Researcher: This site poses a mixed chemical problem. A helix exposes aliphatic and aromatic side chains among charged residues of both signs, so a binder has to cover greasy surface without burying unpaired charges. The target is a Streptomyces peptidoglycan binding-like domain-containing protein, possibly just one domain of it, and the binder is an antibody Fv.

Target sequence: MTELQERLLRIPDVYRDGSTSGSYDPTLTAAVARFQLWYGIRGDETGVYGNDTRLALESRTAPGAG

Starting design: VH: EVQLVQSGAEVKKPGDSLKISCKGSGYTFTSAFIGWVRQKPGKGLEWMGIIQPHDGLTRYSPSSLGQVSISVDKSISTAYLQWSSLKASDTAMYYCARYGVKKKGGGGIGALRYWGQGTLVTVSS VL: QSVLTQPPSVSAAPGQKVTISCSGSNSNIGLDYVSWYQQLPETAPKLLIYEDSKRASGIPDRFSGSKSGTSATLGITGLQTGDEADYYCGTFDSSIKAGVFGTGTKVTVL

A model of the two together, with the target as the first chain:
Amino acid sequence: MTELQERLLRIPDVYRDGSTSGSYDPTLTAAVARFQLWYGIRGDETGVYGNDTRLALESRTAPGAG
Amino acid sequence: EVQLVQSGAEVKKPGDSLKISCKGSGYTFTSAFIGWVRQKPGKGLEWMGIIQPHDGLTRYSPSSLGQVSISVDKSISTAYLQWSSLKASDTAMYYCARYGVKKKGGGGIGALRYWGQGTLVTVSS
Amino acid sequence: QSVLTQPPSVSAAPGQKVTISCSGSNSNIGLDYVSWYQQLPETAPKLLIYEDSKRASGIPDRFSGSKSGTSATLGITGLQTGDEADYYCGTFDSSIKAGVFGTGTKVTVL
Repeated sequence: MTELQERLLRIPDVYRDGSTSGSYDPTLTAAVARFQLWYGIRGDETGVYGNDTRLALESRTAPGAG
Repeated sequence: EVQLVQSGAEVKKPGDSLKISCKGSGYTFTSAFIGWVRQKPGKGLEWMGIIQPHDGLTRYSPSSLGQVSISVDKSISTAYLQWSSLKASDTAMYYCARYGVKKKGGGGIGALRYWGQGTLVTVSS
Repeated sequence: QSVLTQPPSVSAAPGQKVTISCSGSNSNIGLDYVSWYQQLPETAPKLLIYEDSKRASGIPDRFSGSKSGTSATLGITGLQTGDEADYYCGTFDSSIKAGVFGTGTKVTVL
């Protein structure tokens, strides 16, 4: 839902033209793929918000993580 | 079959501008990242930068940042590498390469799976 | 620019084994998948190994890859004259968010 989008907006240069629409559109797919490449997430399908990608994103955007 | 076909060899002078191309075919152009790799005469491979064709977002190596520009034209499935003012030290072979996509293409993210034939750029006074 | 360190050259007789090391750091090999590339004379590089140890399509099983800590190794058994080439490791470096290659290793078949 929008939590993925909100968290990705906090990551520098990942979610260009991003929104919190709640839609998993091609722009979000591209942003997820970019996050995976930049941050070394290799266990999920390219552009798919799987468990490895979620754990990495949550770790980098946890309260107090900055 | 995936193919990357690069523009032909270039002979230039210091100060000239140049734009070389890399046309992809055999796949959906916006589905995969394109990287550029430099190889100076007698030297090893140097990673220069990467572009995501979907929105044109780029990342450069520290040595390439501010020295070259990477872009795409999605309508003709083509990536570009461009200099505004060439230097003699830009003499090199330039390769474009496509990153693997986990669904198809058999490569993991981060591996340069398909390579263009290279474009030799010679810059001499 | 960050680079991964490889020996400049290795050599062996036909049929023998060679190994090529690739030394990096916690920000690259320690965190990310390693790939290996073969560059035959006067040709573009070709992917040999991805995801540390997986062979690309069409690559014979005498090529192998492994990783331990911040170092990776390419192994070539049954060495043939057609294996004379330059070999490069590659990965991403998280500290600069960019790709890096190794310094390259020339394999000579004696």

Modeller: The structures and the changes in binding are all computed predictions, and none is a measurement. H: and L: mark the antibody's heavy and light chains, and target residues have no prefix. Numbering runs sequentially along each chain. Each variant is compared with the parent, the leading design at that point. The first parent is the starting design, which has no reliable placement on the target.

Researcher: What does H:F33→L/L:F92→L do?

Modeller: Predicted binding is weaker, so the parent stays. Aromatic rings in CDR-H1 and CDR-L3 give way to smaller, branched side chains. Neither design docks convincingly, so contacts cannot explain the loss, and the two mutations cannot be separated.

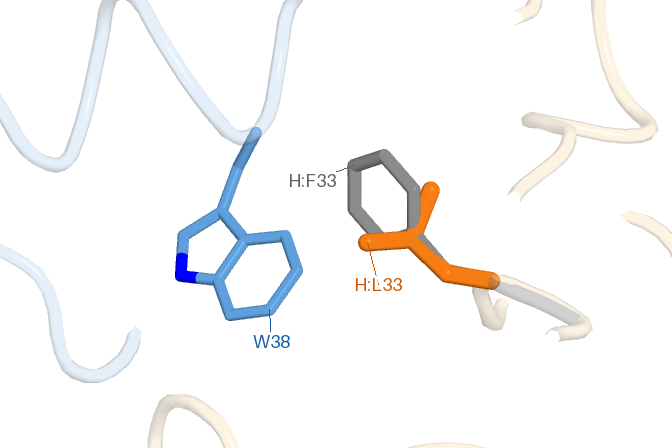
H:F33→L near target W38, with the parent overlaid on the variant's pose; close-ups show the old side chain in gray, the new one in orange and target residues in blue. Each close-up shows one of several predicted models, with close polar atoms joined by dashes; the description keeps to bonds found in a majority of the models.

Researcher: And H:H54→Y/H:L57→M/H:G110→D?

Modeller: Predicted affinity increases, and this becomes the parent. A defined binding mode now appears. In CDR-H2, H:Y54 rests against P26, T27 and A30 and hydrogen bonds to both the side chain and backbone of T27, while H:M57 lies among D13, R16, R34 and W38. In CDR-H3, H:D110 forms a salt bridge with R42.

Each makes chemical sense: tyrosine offers a flat face and a hydroxyl, flexible methionine adapts to uneven surfaces, and aspartate complements arginine. They arrive together, however, so none can take the credit alone.

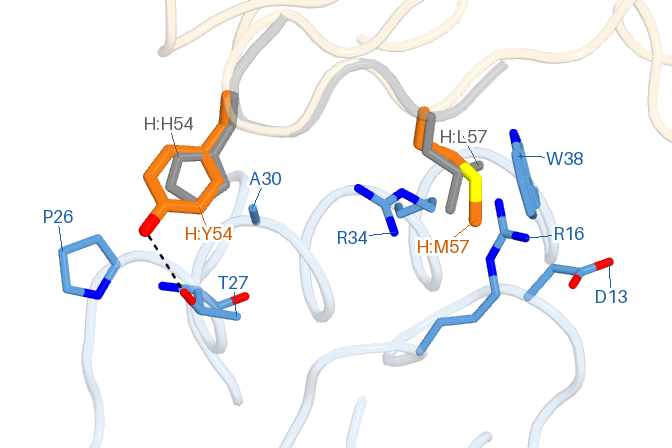
H:H54→Y/H:L57→M with target D13, R16, P26, T27, A30, R34 and W38.

Researcher: How does H:G56→S fare in CDR-H2?

Modeller: Predicted binding is essentially unchanged, and the parent keeps glycine. Neither residue makes lasting contact with the target, so the added hydroxyl seems to be tolerated without finding a partner there.

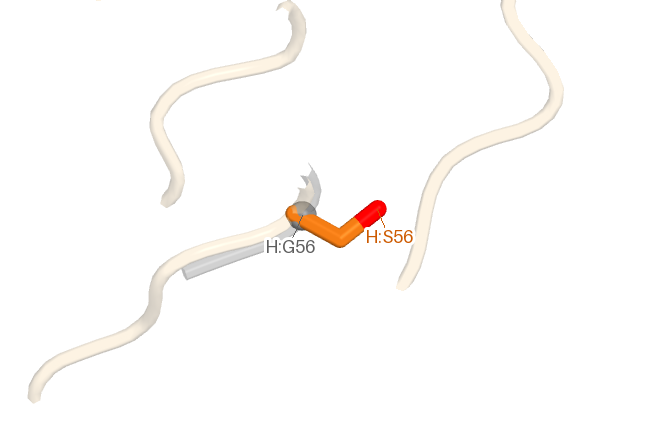
H:G56→S, with no target residue near enough to draw.

Researcher: What about H:F33→L by itself?

Modeller: Predicted affinity decreases sharply, so phenylalanine stays. In the parent, its ring covers A33, R34 and L37 on the helix. With leucine, the antibody has no dependable pose. Leucine is also hydrophobic, which suggests that this patch needs the reach and broad face of the ring.

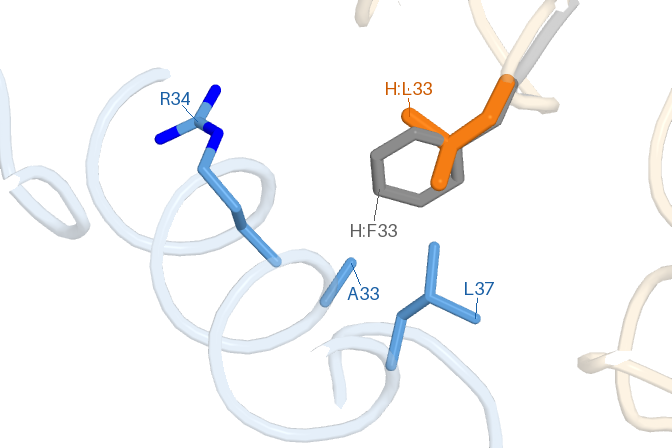
H:F33→L beside target A33, R34 and L37.

Researcher: What happens with L:K54→N in CDR-L2?

Modeller: Predicted binding is about the same, and the mutation is not kept. Neither lysine nor asparagine steadily touches the target, so this charge appears dispensable. Elsewhere, H:F33 loses its contact with R34 at no evident cost.

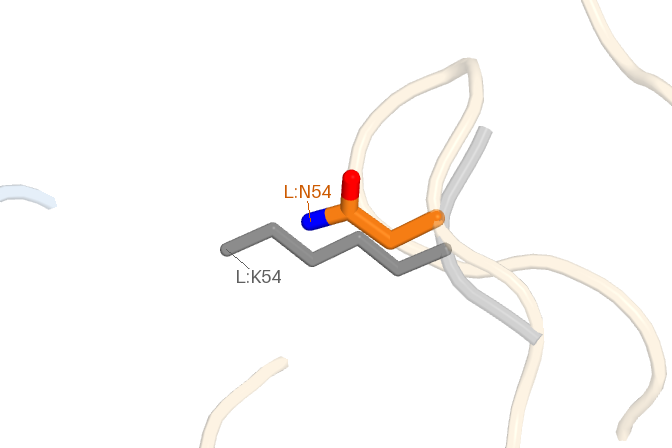
L:K54→N, with no target residue within drawing range.

Researcher: And H:K102→E in CDR-H3?

Modeller: Predicted binding is reduced, and lysine is retained. H:K102 runs along the target loop from R42 through G43 and D44 to E45, and donates a hydrogen bond to the backbone of R42. Its own backbone hydrogen bonds with T46. The glutamate variant cannot be placed with confidence. Glutamate could in principle keep the bonds to T46, but its side chain cannot donate the one to R42, and D44 and E45 probably repel it.

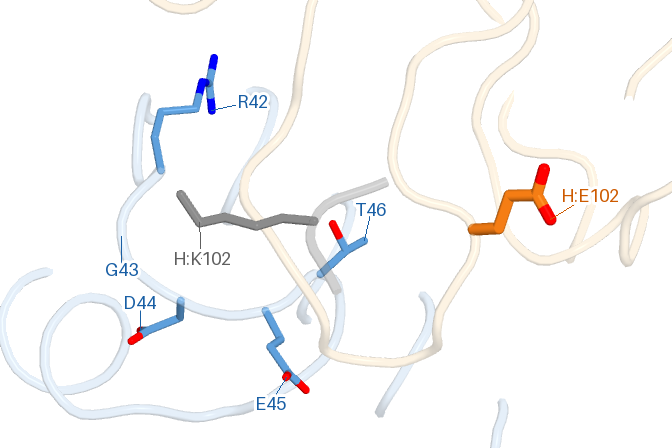
H:K102→E overlaid on the parent's pose, with target R42, G43, D44, E45 and T46.

Researcher: What does the charge reversal H:D55→K do?

Modeller: Predicted binding is much weaker, so the parent stands. H:D55, in CDR-H2, forms a salt bridge with R34. Lysine would set a positive charge beside that arginine, a likely reason why the variant has no settled binding mode.

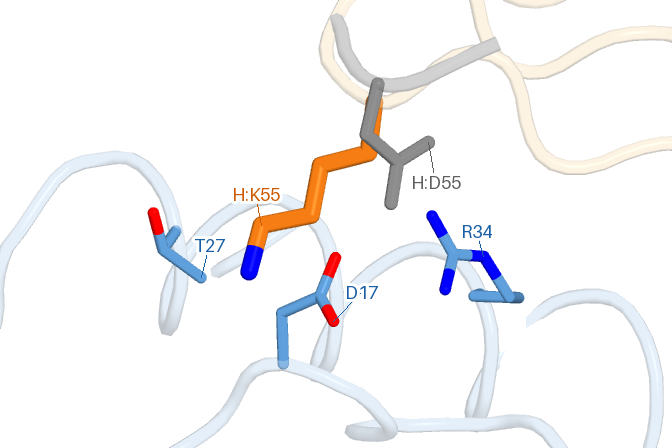
H:D55→K overlaid on the parent's pose, with target D17, T27 and R34.

Researcher: How about H:Y54→W/H:D55→W/L:Y33→W?

Modeller: There is a large decrease in predicted affinity, and none of these is kept. The parent has H:Y54 on the helix around T27, H:D55 paired with R34, and L:Y33 of CDR-L1 against R42. The variant has no trustworthy pose. The tryptophans remove both hydroxyls and the negative charge while adding bulk, and any of these changes could be responsible.

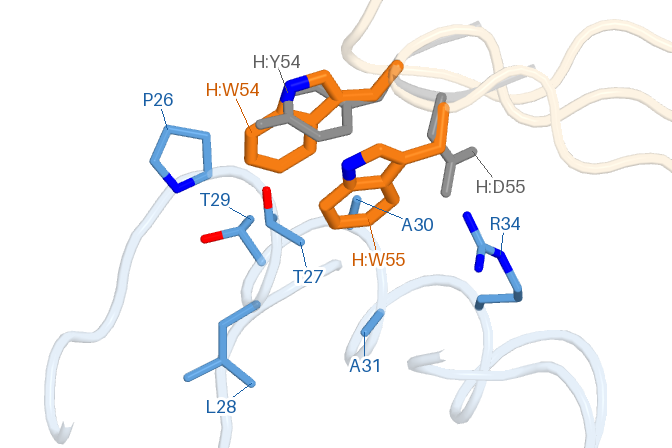
H:Y54→W/H:D55→W overlaid on the parent's pose, with target P26 through A31 and R34.

Researcher: And H:D55→E?

Modeller: Predicted binding is greatly reduced, so aspartate stays. The charge is conserved, yet the pose with its R34 salt bridge gives way to an uncertain one. Glutamate is longer by just one methylene, so I infer that the position of the carboxylate matters as well as its charge.

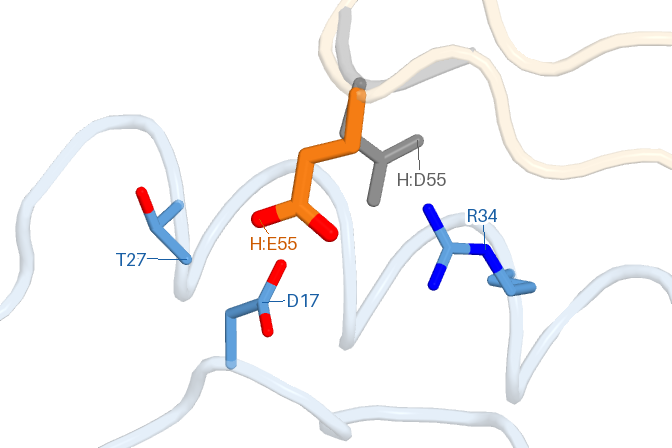
H:D55→E overlaid on the parent's pose, with target D17, T27 and R34.

Researcher: What comes of H:A111→Y in CDR-H3?

Modeller: Predicted binding is stronger, and the variant becomes the parent. Neither alanine nor tyrosine holds a contact with the target, but nearby H:I109 now settles against A33 and L37. The effect looks indirect: the larger side chain may support a loop shape that presents the isoleucine to the helix.

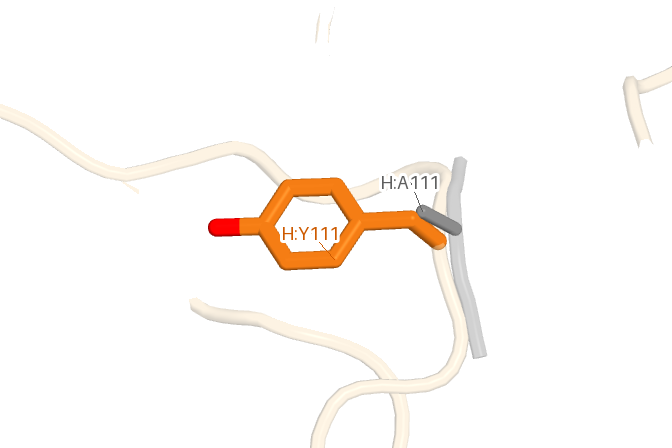
H:A111→Y, with no target residue close enough to show.

Researcher: What about H:G56→S/L:S94→G?

Modeller: Predicted binding is improved, and both mutations carry forward. H:S56 has no persistent target contact, and residue L:94 in CDR-L3 only grazes W38, whether serine or glycine. Elsewhere, H:M57 regains a contact with W38 that has lapsed in the parent. Glycine may let CDR-L3 relax, and H:G56→S alone is neutral in an earlier parent, but the light-chain mutation is not isolated, so the credit remains uncertain.

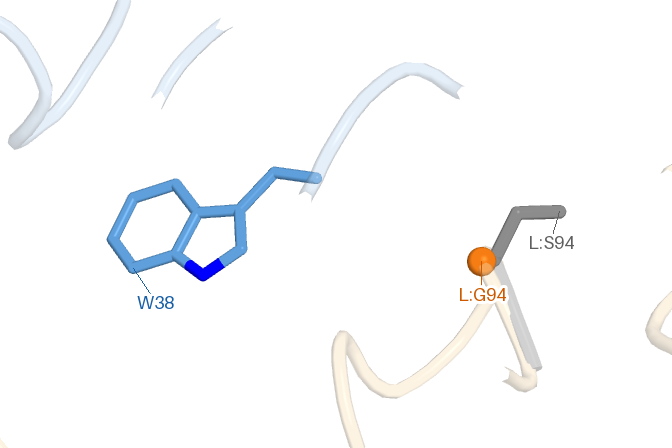
L:S94→G beside target W38.

Researcher: How does L:D32→W fare in CDR-L1?

Modeller: Predicted affinity decreases steeply, and the parent stays. The aspartate forms a salt bridge with R42, whereas tryptophan lies against L37, W38 and G40. H:I50 gains contact with W38, but H:M57 loses it, and L:K97 comes away from Y39. The indole may disturb a region that already fits, besides removing a charge pair. New hydrophobic contact need not be a net gain.

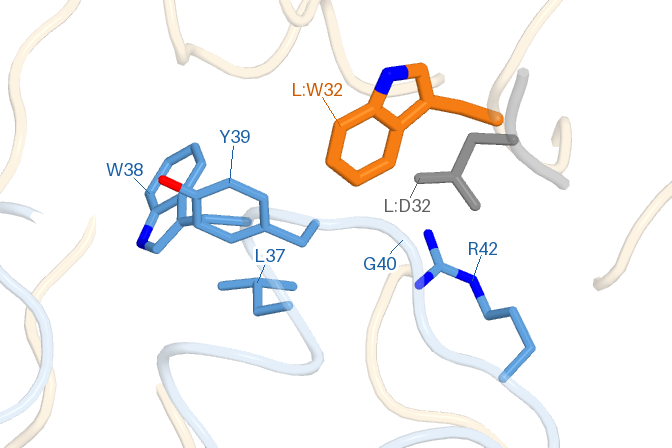
L:D32→W with target L37, W38, Y39, G40 and R42.

Researcher: And H:D55→L/H:V101→Q/L:F92→L?

Modeller: Predicted binding is far weaker, and all three are dropped. In this parent, H:D55 forms salt bridges with both R16 and R34, and its backbone hydrogen bonds to R16. H:V101 in CDR-H3 touches T46, and L:F92 covers L37 and W38. The variant lacks a credible placement. Losing the aspartate could be enough, judging by the single mutations there, so this says little about the other two positions.

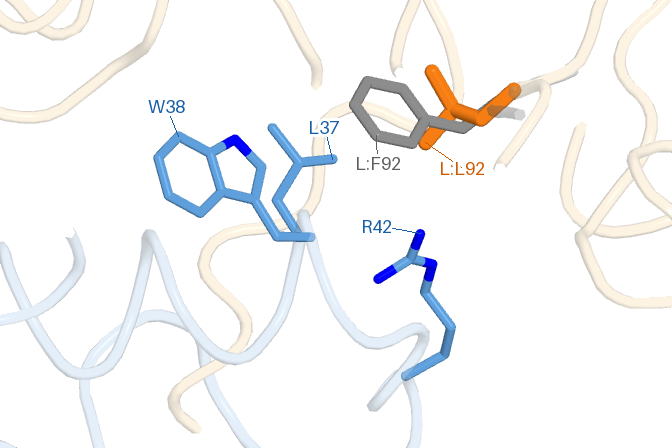
L:F92→L overlaid on the parent's pose, with target L37, W38 and R42.

Researcher: What does L:I29→S do in CDR-L1?

Modeller: Predicted affinity increases, making this the new parent. Neither side chain engages the target steadily, and the contacts do not explain the gain. In fact, the salt bridge from L:D32 to R42 and the contact of L:K97 with Y39 both disappear. The same two are lost with L:D32→W, so their loss alone is unlikely to explain that variant's large drop.

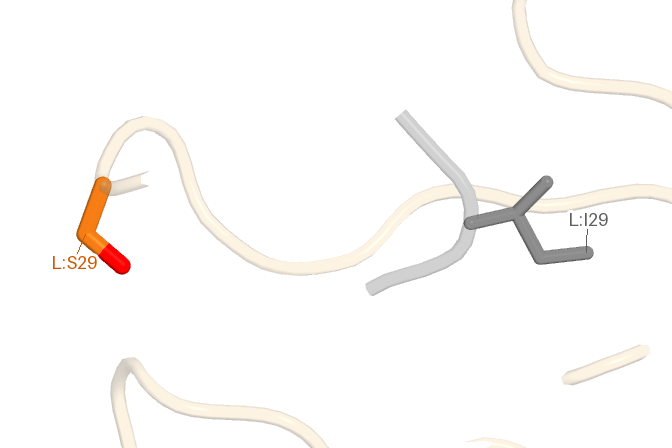
L:I29→S, with the parent overlaid on the variant's pose and no target residue near enough to draw.

Researcher: What happens with H:I50→Y/H:K104→L/H:D110→Y?

Modeller: Predicted binding is strongly reduced, so the parent is retained. H:I50 in CDR-H2 only brushes L37, as does H:D110, which no longer pairs with R42 in this parent. H:Y50 presses on L37 and hydrogen bonds to W38. H:Y110 contacts L37, G40, I41 and R42 and hydrogen bonds to the backbones of Q36 and I41. In CDR-H3, H:L104 keeps the bond that the lysine's backbone makes to E45.

Meanwhile, H:I109 trades A33 for Q36, and H:M57 loses D13. The added contacts do not account for the result. The rings may displace their neighbours, or the removed charges may matter, but these possibilities cannot be separated.

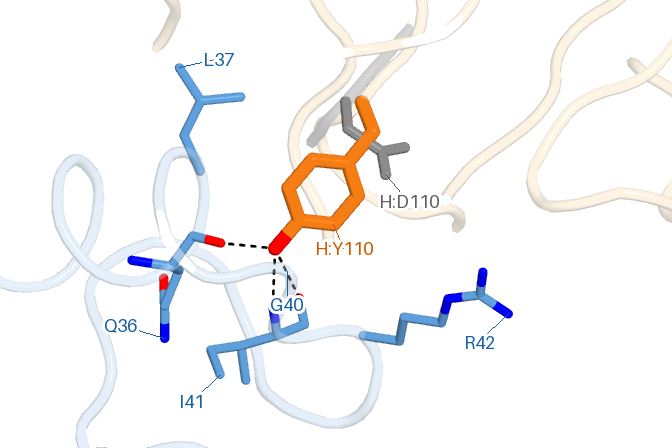
H:D110→Y with target Q36, L37, G40, I41 and R42.

Researcher: And H:D55→T/L:S29→H/L:L31→D?

Modeller: Predicted affinity decreases greatly, and the variant, which has no clear docking position, is set aside. Neither CDR-L1 residue has a stable target contact in the parent, while neutral threonine cannot replace the salt bridges from H:D55 to R16 and R34. That is the likeliest cause, although the light-chain mutations may contribute.

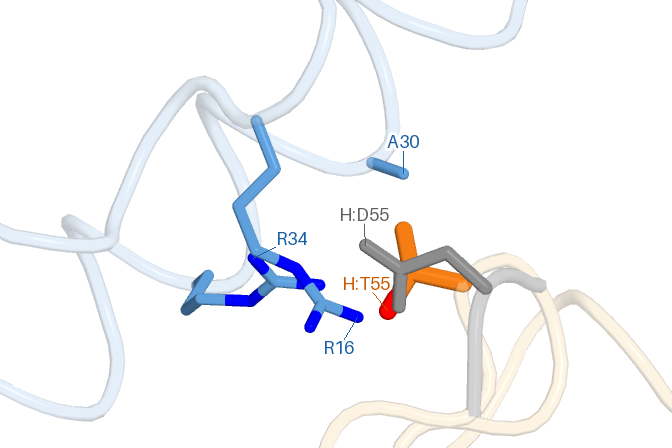
H:D55→T overlaid on the parent's pose, with target R16, A30 and R34.

Researcher: What about H:Y54→L/H:I109→N?

Modeller: Predicted binding is much weaker, and neither is kept. H:L54 still meets P26 and A30 and picks up T29, but it loses the tyrosine's packing and hydrogen bonds at T27. H:I109 spans A33, L37 and T46, whereas polar H:N109 reaches only L37. H:D55 also loses its salt bridge with R16, and H:M57 its contact with D13. Both mutations plausibly loosen the hold on the helix, in unknown proportions.

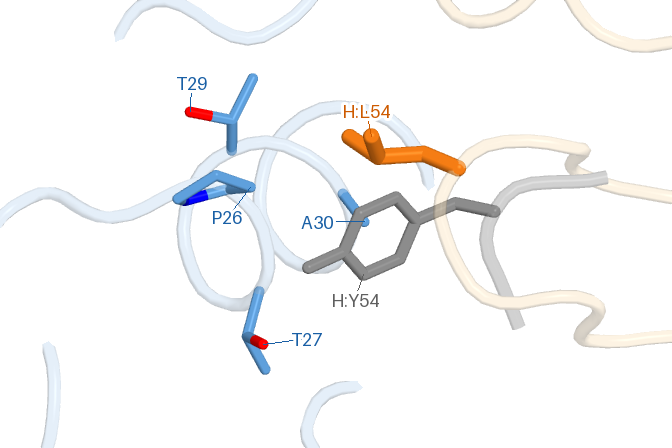
H:Y54→L with target P26, T27, T29 and A30.

Researcher: Which design comes out best overall?

Modeller: The one carrying H:H54→Y/H:G56→S/H:L57→M/H:G110→D/H:A111→Y/L:I29→S/L:S94→G. Its predicted binding is far stronger than that of the start, and its interface is modelled with confidence.

Final design: VH: EVQLVQSGAEVKKPGDSLKISCKGSGYTFTSAFIGWVRQKPGKGLEWMGIIQPYDSMTRYSPSSLGQVSISVDKSISTAYLQWSSLKASDTAMYYCARYGVKKKGGGGIDYLRYWGQGTLVTVSS VL: QSVLTQPPSVSAAPGQKVTISCSGSNSNSGLDYVSWYQQLPETAPKLLIYEDSKRASGIPDRFSGSKSGTSATLGITGLQTGDEADYYCGTFDGSIKAGVFGTGTKVTVL

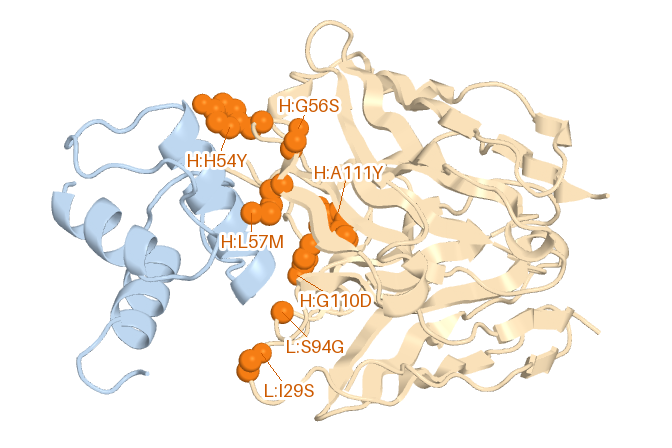
The whole final complex, with the target in pale blue, the binder in pale orange and side chains that differ from the start as orange spheres.

Researcher: So what does this target want from a binder?

Modeller: The predictions favor aromatic and aliphatic cover for the helix: H:F33 and H:I109 over A33 and L37, L:F92 over L37 and W38, and H:Y54 packing and hydrogen bonding at T27. Of these, only the preference for H:F33 is shown by a single mutation.

At R16 and R34, they favor the short acidic side chain of H:D55, with flexible H:M57 alongside and H:Q52 hydrogen bonding to R34 and the backbone of A30. Along the loop from R42 to T46, they favor the long, positive H:K102, supported by H:V101 and the backbone of H:K104. L:Y33 and L:E51 flank R42, while H:R59 and L:K97 lean on W38.

They argue against shrinking H:F33 to leucine, making H:K102 acidic, or replacing H:D55, even with glutamate. Variants that crowd extra rings around L37, W38 and G40 also fare poorly. With the core contacts preserved, the predictions favor adjusting loop residues with little or no target contact, as with H:Y111 and L:S29.